# A nanobody against the helical face of a DUF1330 protein

The surface this nanobody covers on its target, a DUF1330 domain-containing protein from Gammaproteobacteria, is built from two helical stretches. One presents glutamines interspersed with leucines. The other is largely nonpolar, with prolines and alanines leading to a leucine and a lysine.

Target sequence: MTLLPVFLHIESSPNLQESQAFQQYIGLAPQLMQQYGGVPIASYDVEEALDGGRSPKAFVVVSFPDREAIYAFFNDPAYQAIIPLRDKAFAHLRFFITSERI

Starting nanobody sequence: EVQLLESGGGEVQPGGSLRLSCAASGFTVGTSIMSWYRQAPGKQREWVSIIFPDGLILYAESVKGRFTISRDNAKNTLYLQMSSLRAEDTAVYYCARLAKERIGGRNKIILYWGQGTLVTVKP

The two are predicted to dock like this:
């Protein structure tokens, strides 16, 4: 039994030139996360990359009850079927499992 | 009641072709997210192709250029045309509907599965 929640940190840059794929993906993926207990707790638009490097357009943090819930979300057959949509919908996308630092 | 019934499986020589059908009832194919999956003996079920209501179509890399998903809305039927078949395509093929439904006050994504149809590509 996990005593502390875990988080999925998402860095993203939408590819709005693929509007069909983007709309279909955003219409499904958040609901699939919710089915595994995923709750968005923070969302940020990137205004400036201070180091002048390449940056995502957004950061999102989703709370999950444990890391097994995150694995189950990514392994869900319904999610697997929309990974090709995800790959078209975003120019940049990274996922990280994190936990609160004490 | 959502039902999906696959047909058209069978034995075929390498390089041959088959057309799979999925007759649907209890929902409208043309307004649904429809997909094909397959499961080879001893392997996990894997996604093959998907078609969205707006006509967006995607394929797994291993089948691009050889398989074509389509639908006939008048017959409420989904199809998978398979050509240039190889031994690695041997599997049970499943039709699936990916549905967003409201259950217990919450929206849920649910997959509805057909019974499967066996495709065997001879050695």
């Amino acid at each position: 039994m996990t005593l502390l929640p875990v988080f999925l940190h998402i860095e993203s840059s939408p590819n709005l030139q693929e509007s069909q794929a983007f709309q279909q993906y955003i219409g499904l993926a958040p609901q699939l996360m919710q089915q595994y207990g995923g709750v968005p707790i923070a969302s940020y638009d990137v205004e400036e990359a201070l180091d002048g490097g390449r940056s995502p357009k957004a950061f999102v943090v989703v709370s999950f009850p444990d890391r097994e819930a995150i694995y189950a979300f990514f392994n869900d057959p319904a999610y697997q079927a929309i990974i090709p949509l995800r790959d078209k919908a975003f120019a940049h996308l990274r996922f990280f499992i994190t936990s609160e630092r004490i | 009641e959502v039902q999906l019934l696959e047909s058209g499986g069978g034995e075929v020589q390498p390089g041959g072709s088959l057309r799979l059908s999925c007759a649907a009832s209890g929902f409208t194919v043309g307004t649904s997210i429809m997909s094909w999956y397959r499961q080879a003996p001893g392997k996990q079920r894997e996604w093959v192709s998907i078609i969205f209501p707006d006509g967006l179509i995607l394929y797994a890399e291993s089948v691009k250029g050889r398989f074509t998903i389509s639908r006939d809305n008048a017959k409420n039927t989904l199809y998978l045309q398979m050509s240039s078949l190889r031994a690695e395509d041997t599997a049970v093929y499943y039709c699936a509907r990916l549905a967003k439904e409201r259950i217990g006050g919450r929206n849920k994504i649910i997959l509805y599965w057909g019974q499967g149809t066996l495709v065997t590509v001879k050695p």

All structures and binding effects here are computed predictions, not experimental measurements. Numbering runs sequentially along each chain and follows no antibody convention. Target residues are always identified as such, and all others belong to the binder.

The starting design uses all three binding loops. In CDR1, Ile33 rests on target Leu28. CDR2 spans both stretches through Phe52, Asp54, Leu56 and Leu58, while CDR3 reaches from target Gln31 and Gln35 to target Pro77 and Ala78. The framework also takes part: Tyr37 and Trp113 lie against target Pro77, and Trp47 covers target Ala81 and Pro84.

Each trial edits the best design so far, called the working design, and is judged against it.

## Contacts with target Ala81 and Gln31

Trial 1 makes the edit I50V in CDR2, and the computed outcome is strongly negative for binding. Ile50 only grazes target Ala81, yet with valine, one carbon smaller, the binder has no reliable predicted placement. The missing carbon may support the interface more than so light a contact suggests. Ile50 stays.

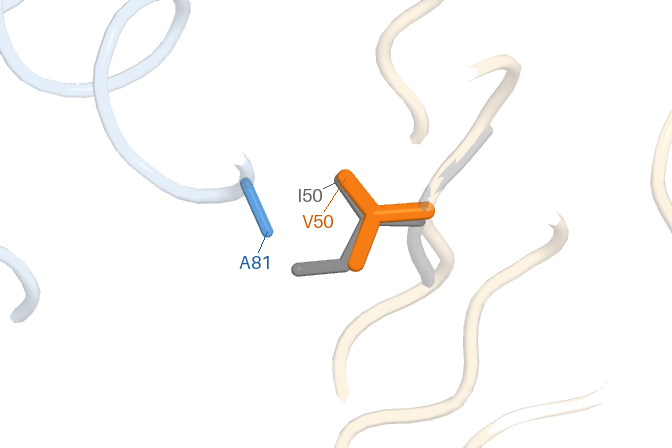
I50V beside target Ala81, with the old side chain in gray, the new one in orange and the target in blue. These views use one predicted model apiece and draw its polar contacts as dashes; some don't hold up in repeat predictions, and the text doesn't count them.

In trial 2, predicted affinity following I50L is roughly maintained. Leucine sits more fully against target Ala81. Nearby, Phe52 gains contact with target Leu28, while Leu58 loses target Pro84. Because leucine and isoleucine are the same size, bulk seems to matter more here than the point of branching. The edit is not adopted.

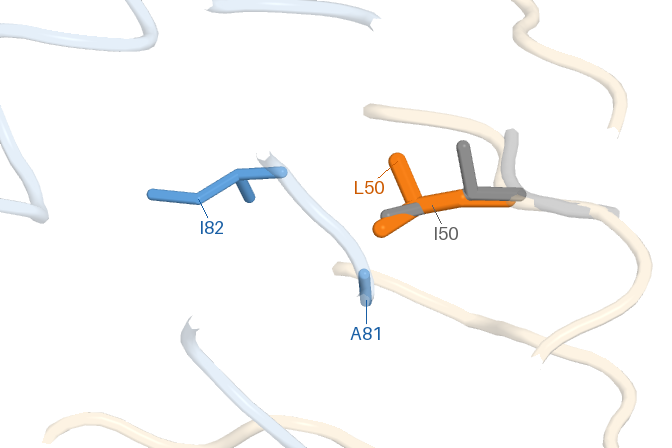
I50L with target Ala81 and Ile82.

Trial 3 introduces N107D in CDR3, and the predicted binding outlook is positive. Both residues hydrogen-bond to target Gln31 through their backbone, and elsewhere Leu56 loses contact with target Leu85. These contacts do not explain the gain, although the new negative charge might help balance a loop rich in lysine and arginine. Asp107 enters the working design.

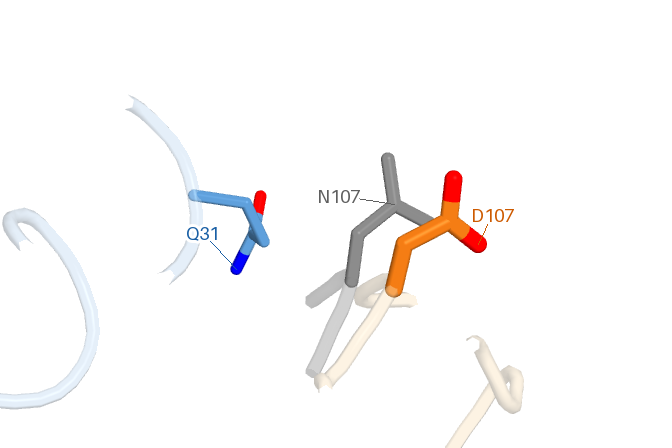
N107D with target Gln31.

Trial 4 repeats I50V, now alongside Asp107, and the edit makes modelled binding much weaker. In this working design Ile50 rests against target Ala81, while the valine version again has no dependable bound arrangement. The apparent need for reach at this position persists, and Ile50 is kept.

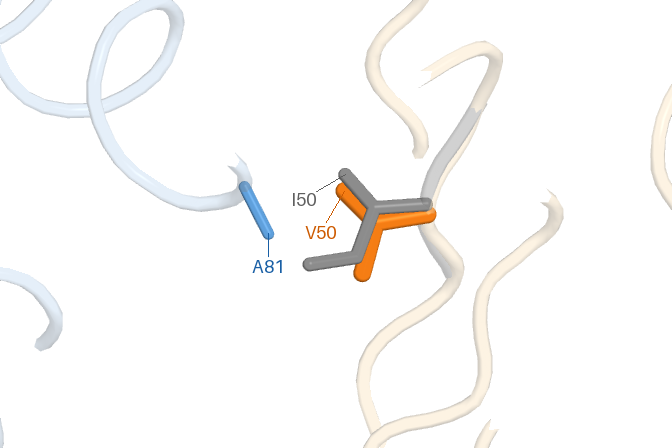
I50V with target Ala81.

What I50V and I110L together produce in trial 5 is far weaker predicted binding. Ile110, in CDR3, has no consistent contact with the target, and the edited binder cannot be placed with confidence. Valine at position 50 has this effect by itself, so the trial says little about Leu110. Neither edit is retained.

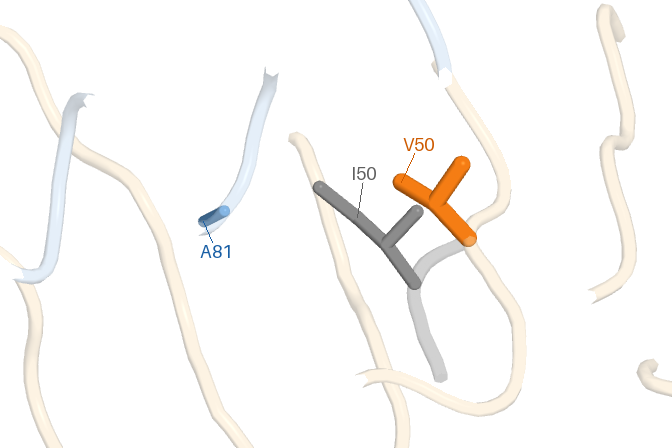
The I50V edit next to target Ala81.

## CDR2 at target Pro84 to Lys88, and CDR3 at target Gln35

Trial 6 combines L58Y and K108R, and the computed outcome is positive for binding. Like leucine, Tyr58 lies across target Pro84, Leu85 and Lys88, but it offers a broad ring to their hydrocarbon surfaces. Arg108 settles against target Gln35, where lysine only brushes target Gln31 and Gln35. Leu56 also picks up target Gln20. This trial alone cannot divide the credit, and both edits join the working design.

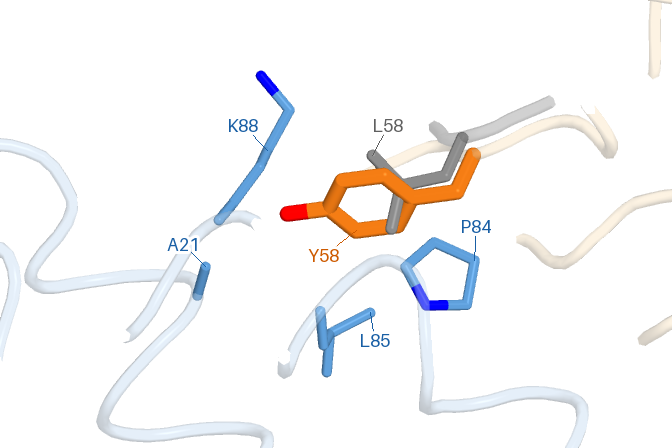
L58Y with target Ala21, Pro84, Leu85 and Lys88.

In trial 7, predicted affinity following F52L and Y58L decreases sharply. In the working design, Phe52 contacts target Gln24 and Leu85, and Tyr58 shares that same target leucine. With both rings replaced by smaller aliphatic side chains, no convincing complex emerges. Lost aromatic surface is a plausible cause, though either edit could be responsible. Both are discarded.

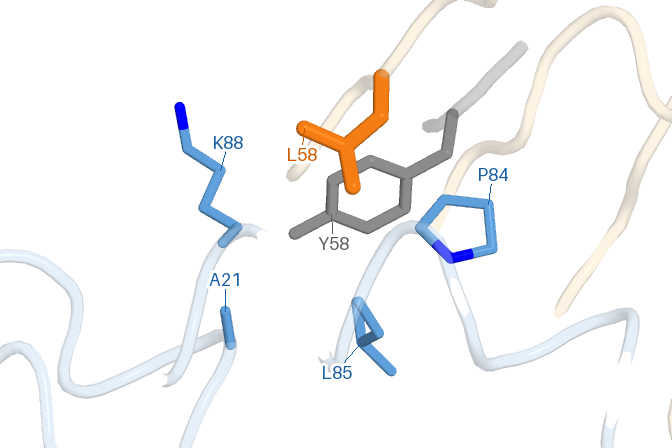
Y58L with target Ala21, Pro84, Leu85 and Lys88.

Trial 8 makes Y58L alone, and the predicted binding outlook is negative. Leucine still touches target Pro84, Leu85 and Lys88, so tyrosine presumably covers the same partners better. The loss is smaller than in trial 7, which suggests that F52L adds damage of its own there. Tyr58 remains.

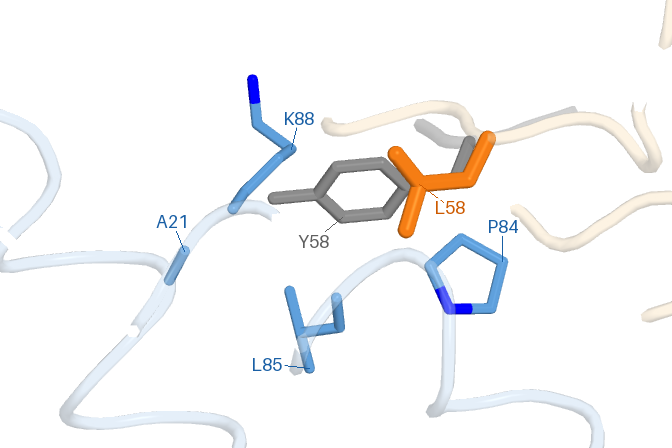
Y58L shown among target Ala21, Pro84, Leu85 and Lys88.

In trial 9, R108K leaves modelled binding little different. Arginine's contact with target Gln35 gives way to lysine's glancing touch on target Gln31 and Gln35, and either long, positive side chain appears adequate. Read with trial 8, this points to L58Y as the main source of the gain in trial 6. The working design keeps Arg108.

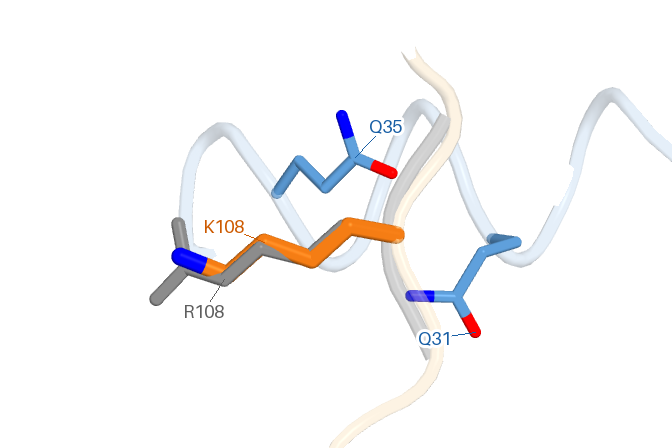
R108K with target Gln31 and Gln35.

## Nonpolar contacts across the three loops

What I109F produces in trial 10 is much weaker predicted binding. Ile109, in CDR3, fits against target Gln31 and Leu32 while its backbone hydrogen-bonds to target Gln35. With phenylalanine, the binder's position becomes uncertain. A backbone held so near the helix may leave too little room for a rigid ring, however hydrophobic. Ile109 stays.

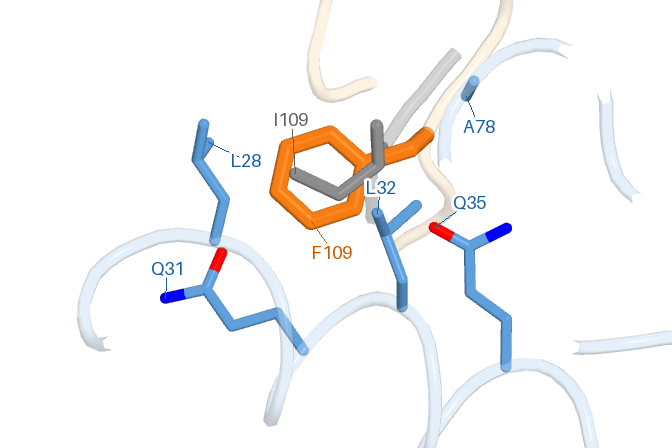
I109F with target Leu28, Gln31, Leu32, Gln35 and Ala78.

Trial 11 makes L111D, also in CDR3, and the computed outcome is strongly negative for binding. Leu111 covers target Pro77 and Ala78, whereas the aspartate variant finds no well-defined place on the target. Burying a carboxylate strips away its water, and these nonpolar side chains probably offer nothing in compensation. The edit is rejected.

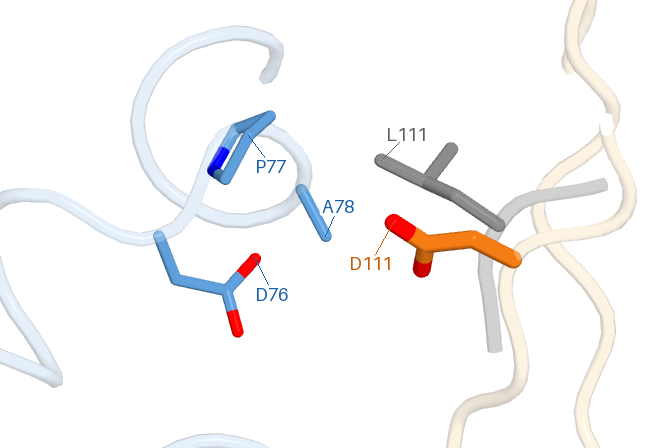
L111D with target Asp76, Pro77 and Ala78.

In trial 12, predicted affinity following F52G decreases steeply. Glycine removes the ring that bridges target Gln24 and Leu85, and no trustworthy complex remains. The edit probably leaves a gap and may also loosen the CDR2 backbone. As in trial 7, a large side chain seems to be needed here, and Phe52 is retained.

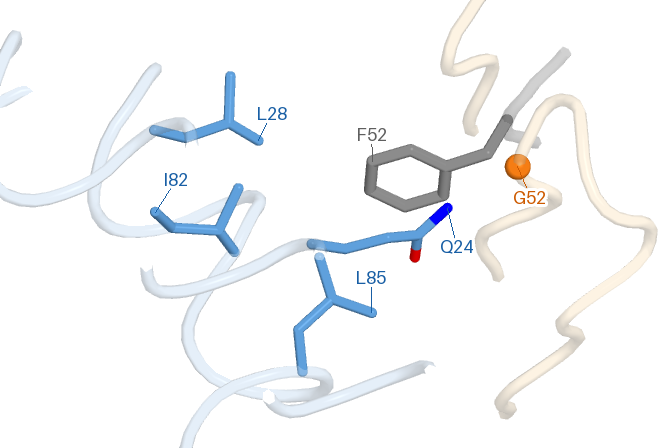
F52G with target Gln24, Leu28, Ile82 and Leu85.

Trial 13 introduces I33V in CDR1, and the predicted binding outlook is strongly negative. Ile33 reaches target Leu28, but valine makes no lasting contact with the target. Nonpolar attraction fades quickly with distance, so losing a single carbon may be enough to open a gap. Ile33 is kept.

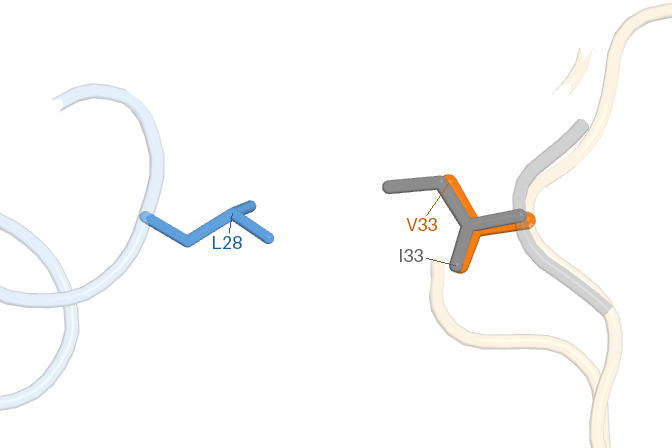
I33V with target Leu28.

## Position 58 and the middle of CDR3

In trial 14, Y58W makes modelled binding much weaker. Tryptophan keeps tyrosine's partners, target Pro84, Leu85 and Lys88, while Leu56 loses target Gln20. So small a change in contacts does not readily explain the loss. The double ring may be too bulky to sit well on this patch. Tyr58 stays.

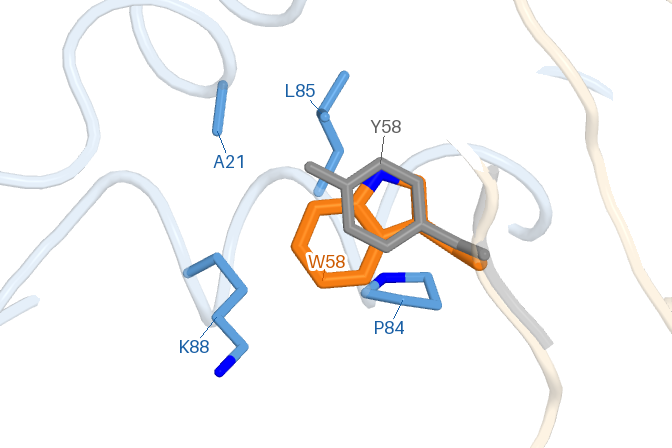
Y58W with target Ala21, Pro84, Leu85 and Lys88.

What R106N and D107T produce in trial 15 is essentially unaltered predicted binding. Neither arginine nor asparagine at position 106 holds a contact here, and Thr107 preserves the backbone hydrogen bond to target Gln31. Lys100 gains contact with target Leu28. A bond made by the backbone can survive side-chain changes, which may explain the tolerance, but the edits also remove opposite charges and could offset each other. Neither is carried forward.

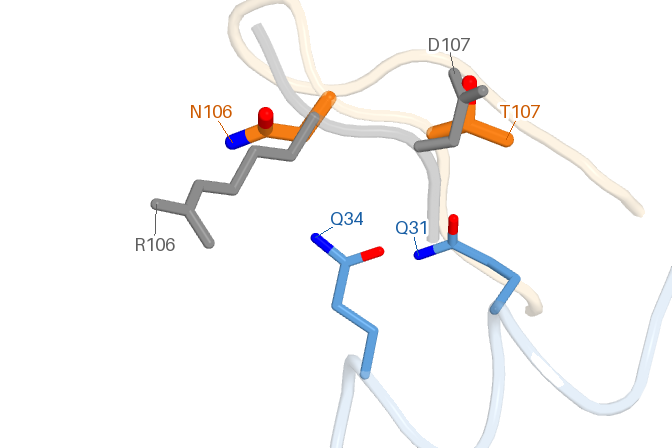
R106N and D107T with target Gln31 and Gln34.

Trial 16 makes Y58F, and the computed outcome is strongly positive for binding. The ring loses its hydroxyl but still lies on target Pro84, Leu85 and Lys88. Leu56 trades target Gln20 for target Lys88, Ile109 gains target Leu28, and Phe52 loses target Gln24.

One reading fits all four residues tried at position 58: a single ring covers the patch better than leucine, tryptophan is oversized, and tyrosine's hydroxyl is costly without a hydrogen-bond partner. Phe58 enters the working design.

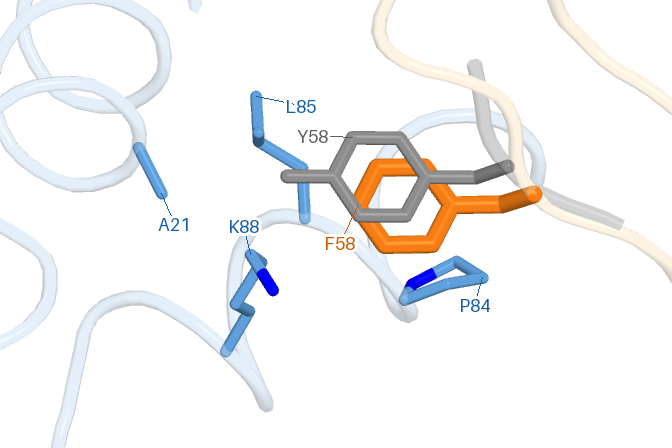
Y58F with target Ala21, Pro84, Leu85 and Lys88.

## The target's glutamines and its nonpolar stretch

In trial 17, predicted affinity following D54F and R106P decreases greatly. Asp54 hydrogen-bonds to target Gln20 and Gln24, and in this working design Arg106 leans on target Gln34. Neither replacement maintains a contact. The binder also shifts, parting Ile33 from target Leu28 and Arg108 from target Gln35. Phenylalanine cannot reproduce aspartate's hydrogen bonds, and proline restricts the loop backbone, so either or both may be responsible. Both are dropped.

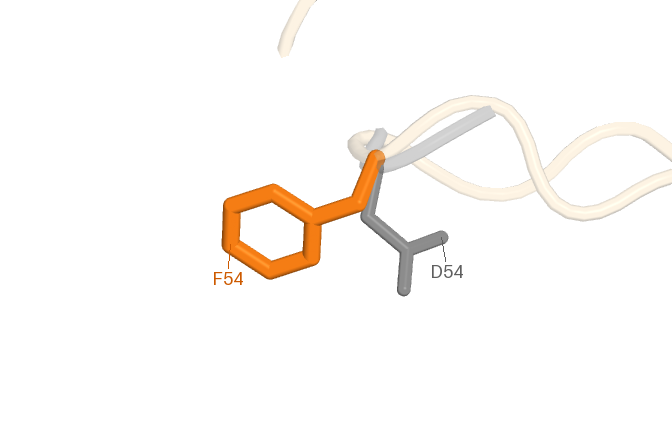
D54F with the old binder laid onto the new pose and no target residue near enough to draw.

Trial 18 introduces L98T in CDR3, and the predicted binding outlook is strongly negative. Leu98 meets target Ala78, whereas threonine does not consistently reach the target. Alanine projects only a methyl group, so its partner probably needs the length and nonpolar tip that leucine supplies. Leu98 remains.

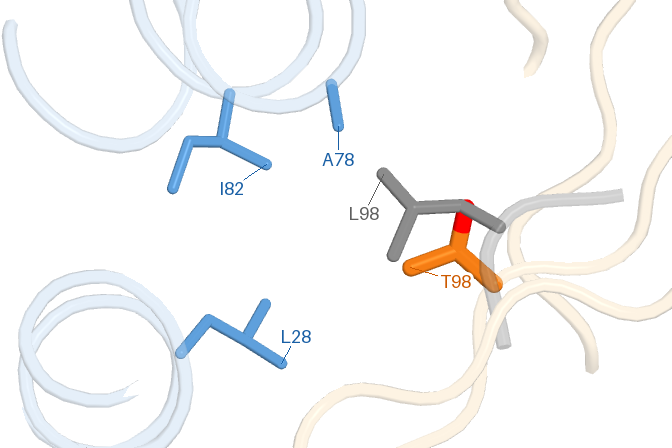
L98T with target Leu28, Ala78 and Ile82.

In trial 19, G30S and F58L together make modelled binding much weaker. Position 30, in CDR1, has no regular target contact as either residue. Leu58 keeps target Pro84, Leu85 and Lys88, and Phe52 regains target Gln24, but Ile50 loses target Ala81 and Leu56 loses target Lys88. Trials 8 and 16 make the lost ring the likelier cause, although an effect of Ser30 cannot be excluded. Neither edit is kept.

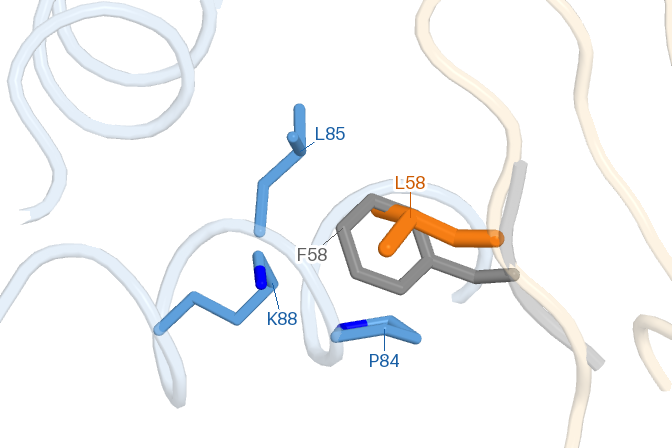
F58L with target Pro84, Leu85 and Lys88.

## The whole interface

The best design overall is the one from trial 16. It differs from the start by L58F, N107D and K108R, is predicted to bind far better, and has a confidently modelled interface.

Final nanobody sequence: EVQLLESGGGEVQPGGSLRLSCAASGFTVGTSIMSWYRQAPGKQREWVSIIFPDGLIFYAESVKGRFTISRDNAKNTLYLQMSSLRAEDTAVYYCARLAKERIGGRDRIILYWGQGTLVTVKP

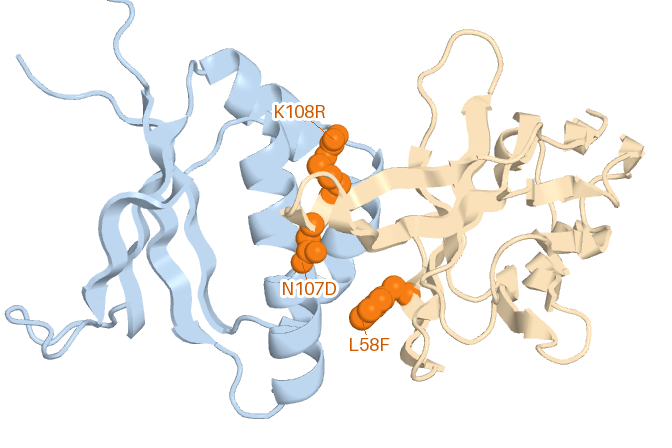
The whole final complex, with the target in pale blue, the binder in pale orange and the side chains that differ from the start as orange spheres.

The predictions favor closely sized nonpolar side chains against this target. Phenylalanine is the best residue tried at position 58, over target Pro84, Leu85 and Lys88, with Phe52 supplying a second ring at target Leu85. Aliphatic residues carry much of the rest: Ile33 on target Leu28, isoleucine or leucine at position 50 on target Ala81, Leu98 and Leu111 around target Ala78, and Ile109 against target Leu28, Gln31 and Leu32. The framework aromatics Tyr37, Trp47 and Trp113 cover the target's prolines, though no trial tests them.

The favored design also keeps Asp54 as a hydrogen-bond partner for target Gln20 and Gln24. Positions 106 to 108 appear to accept several polar side chains, with aspartate preferred to asparagine at 107.

The predictions argue against shortening the side chains at positions 33, 50, 52 and 98, placing phenylalanine at 109 or tryptophan at 58, and putting a negative charge at 111. They favor a binder whose nonpolar side chains reach these helices without crowding them, and whose polar groups meet the target's glutamines.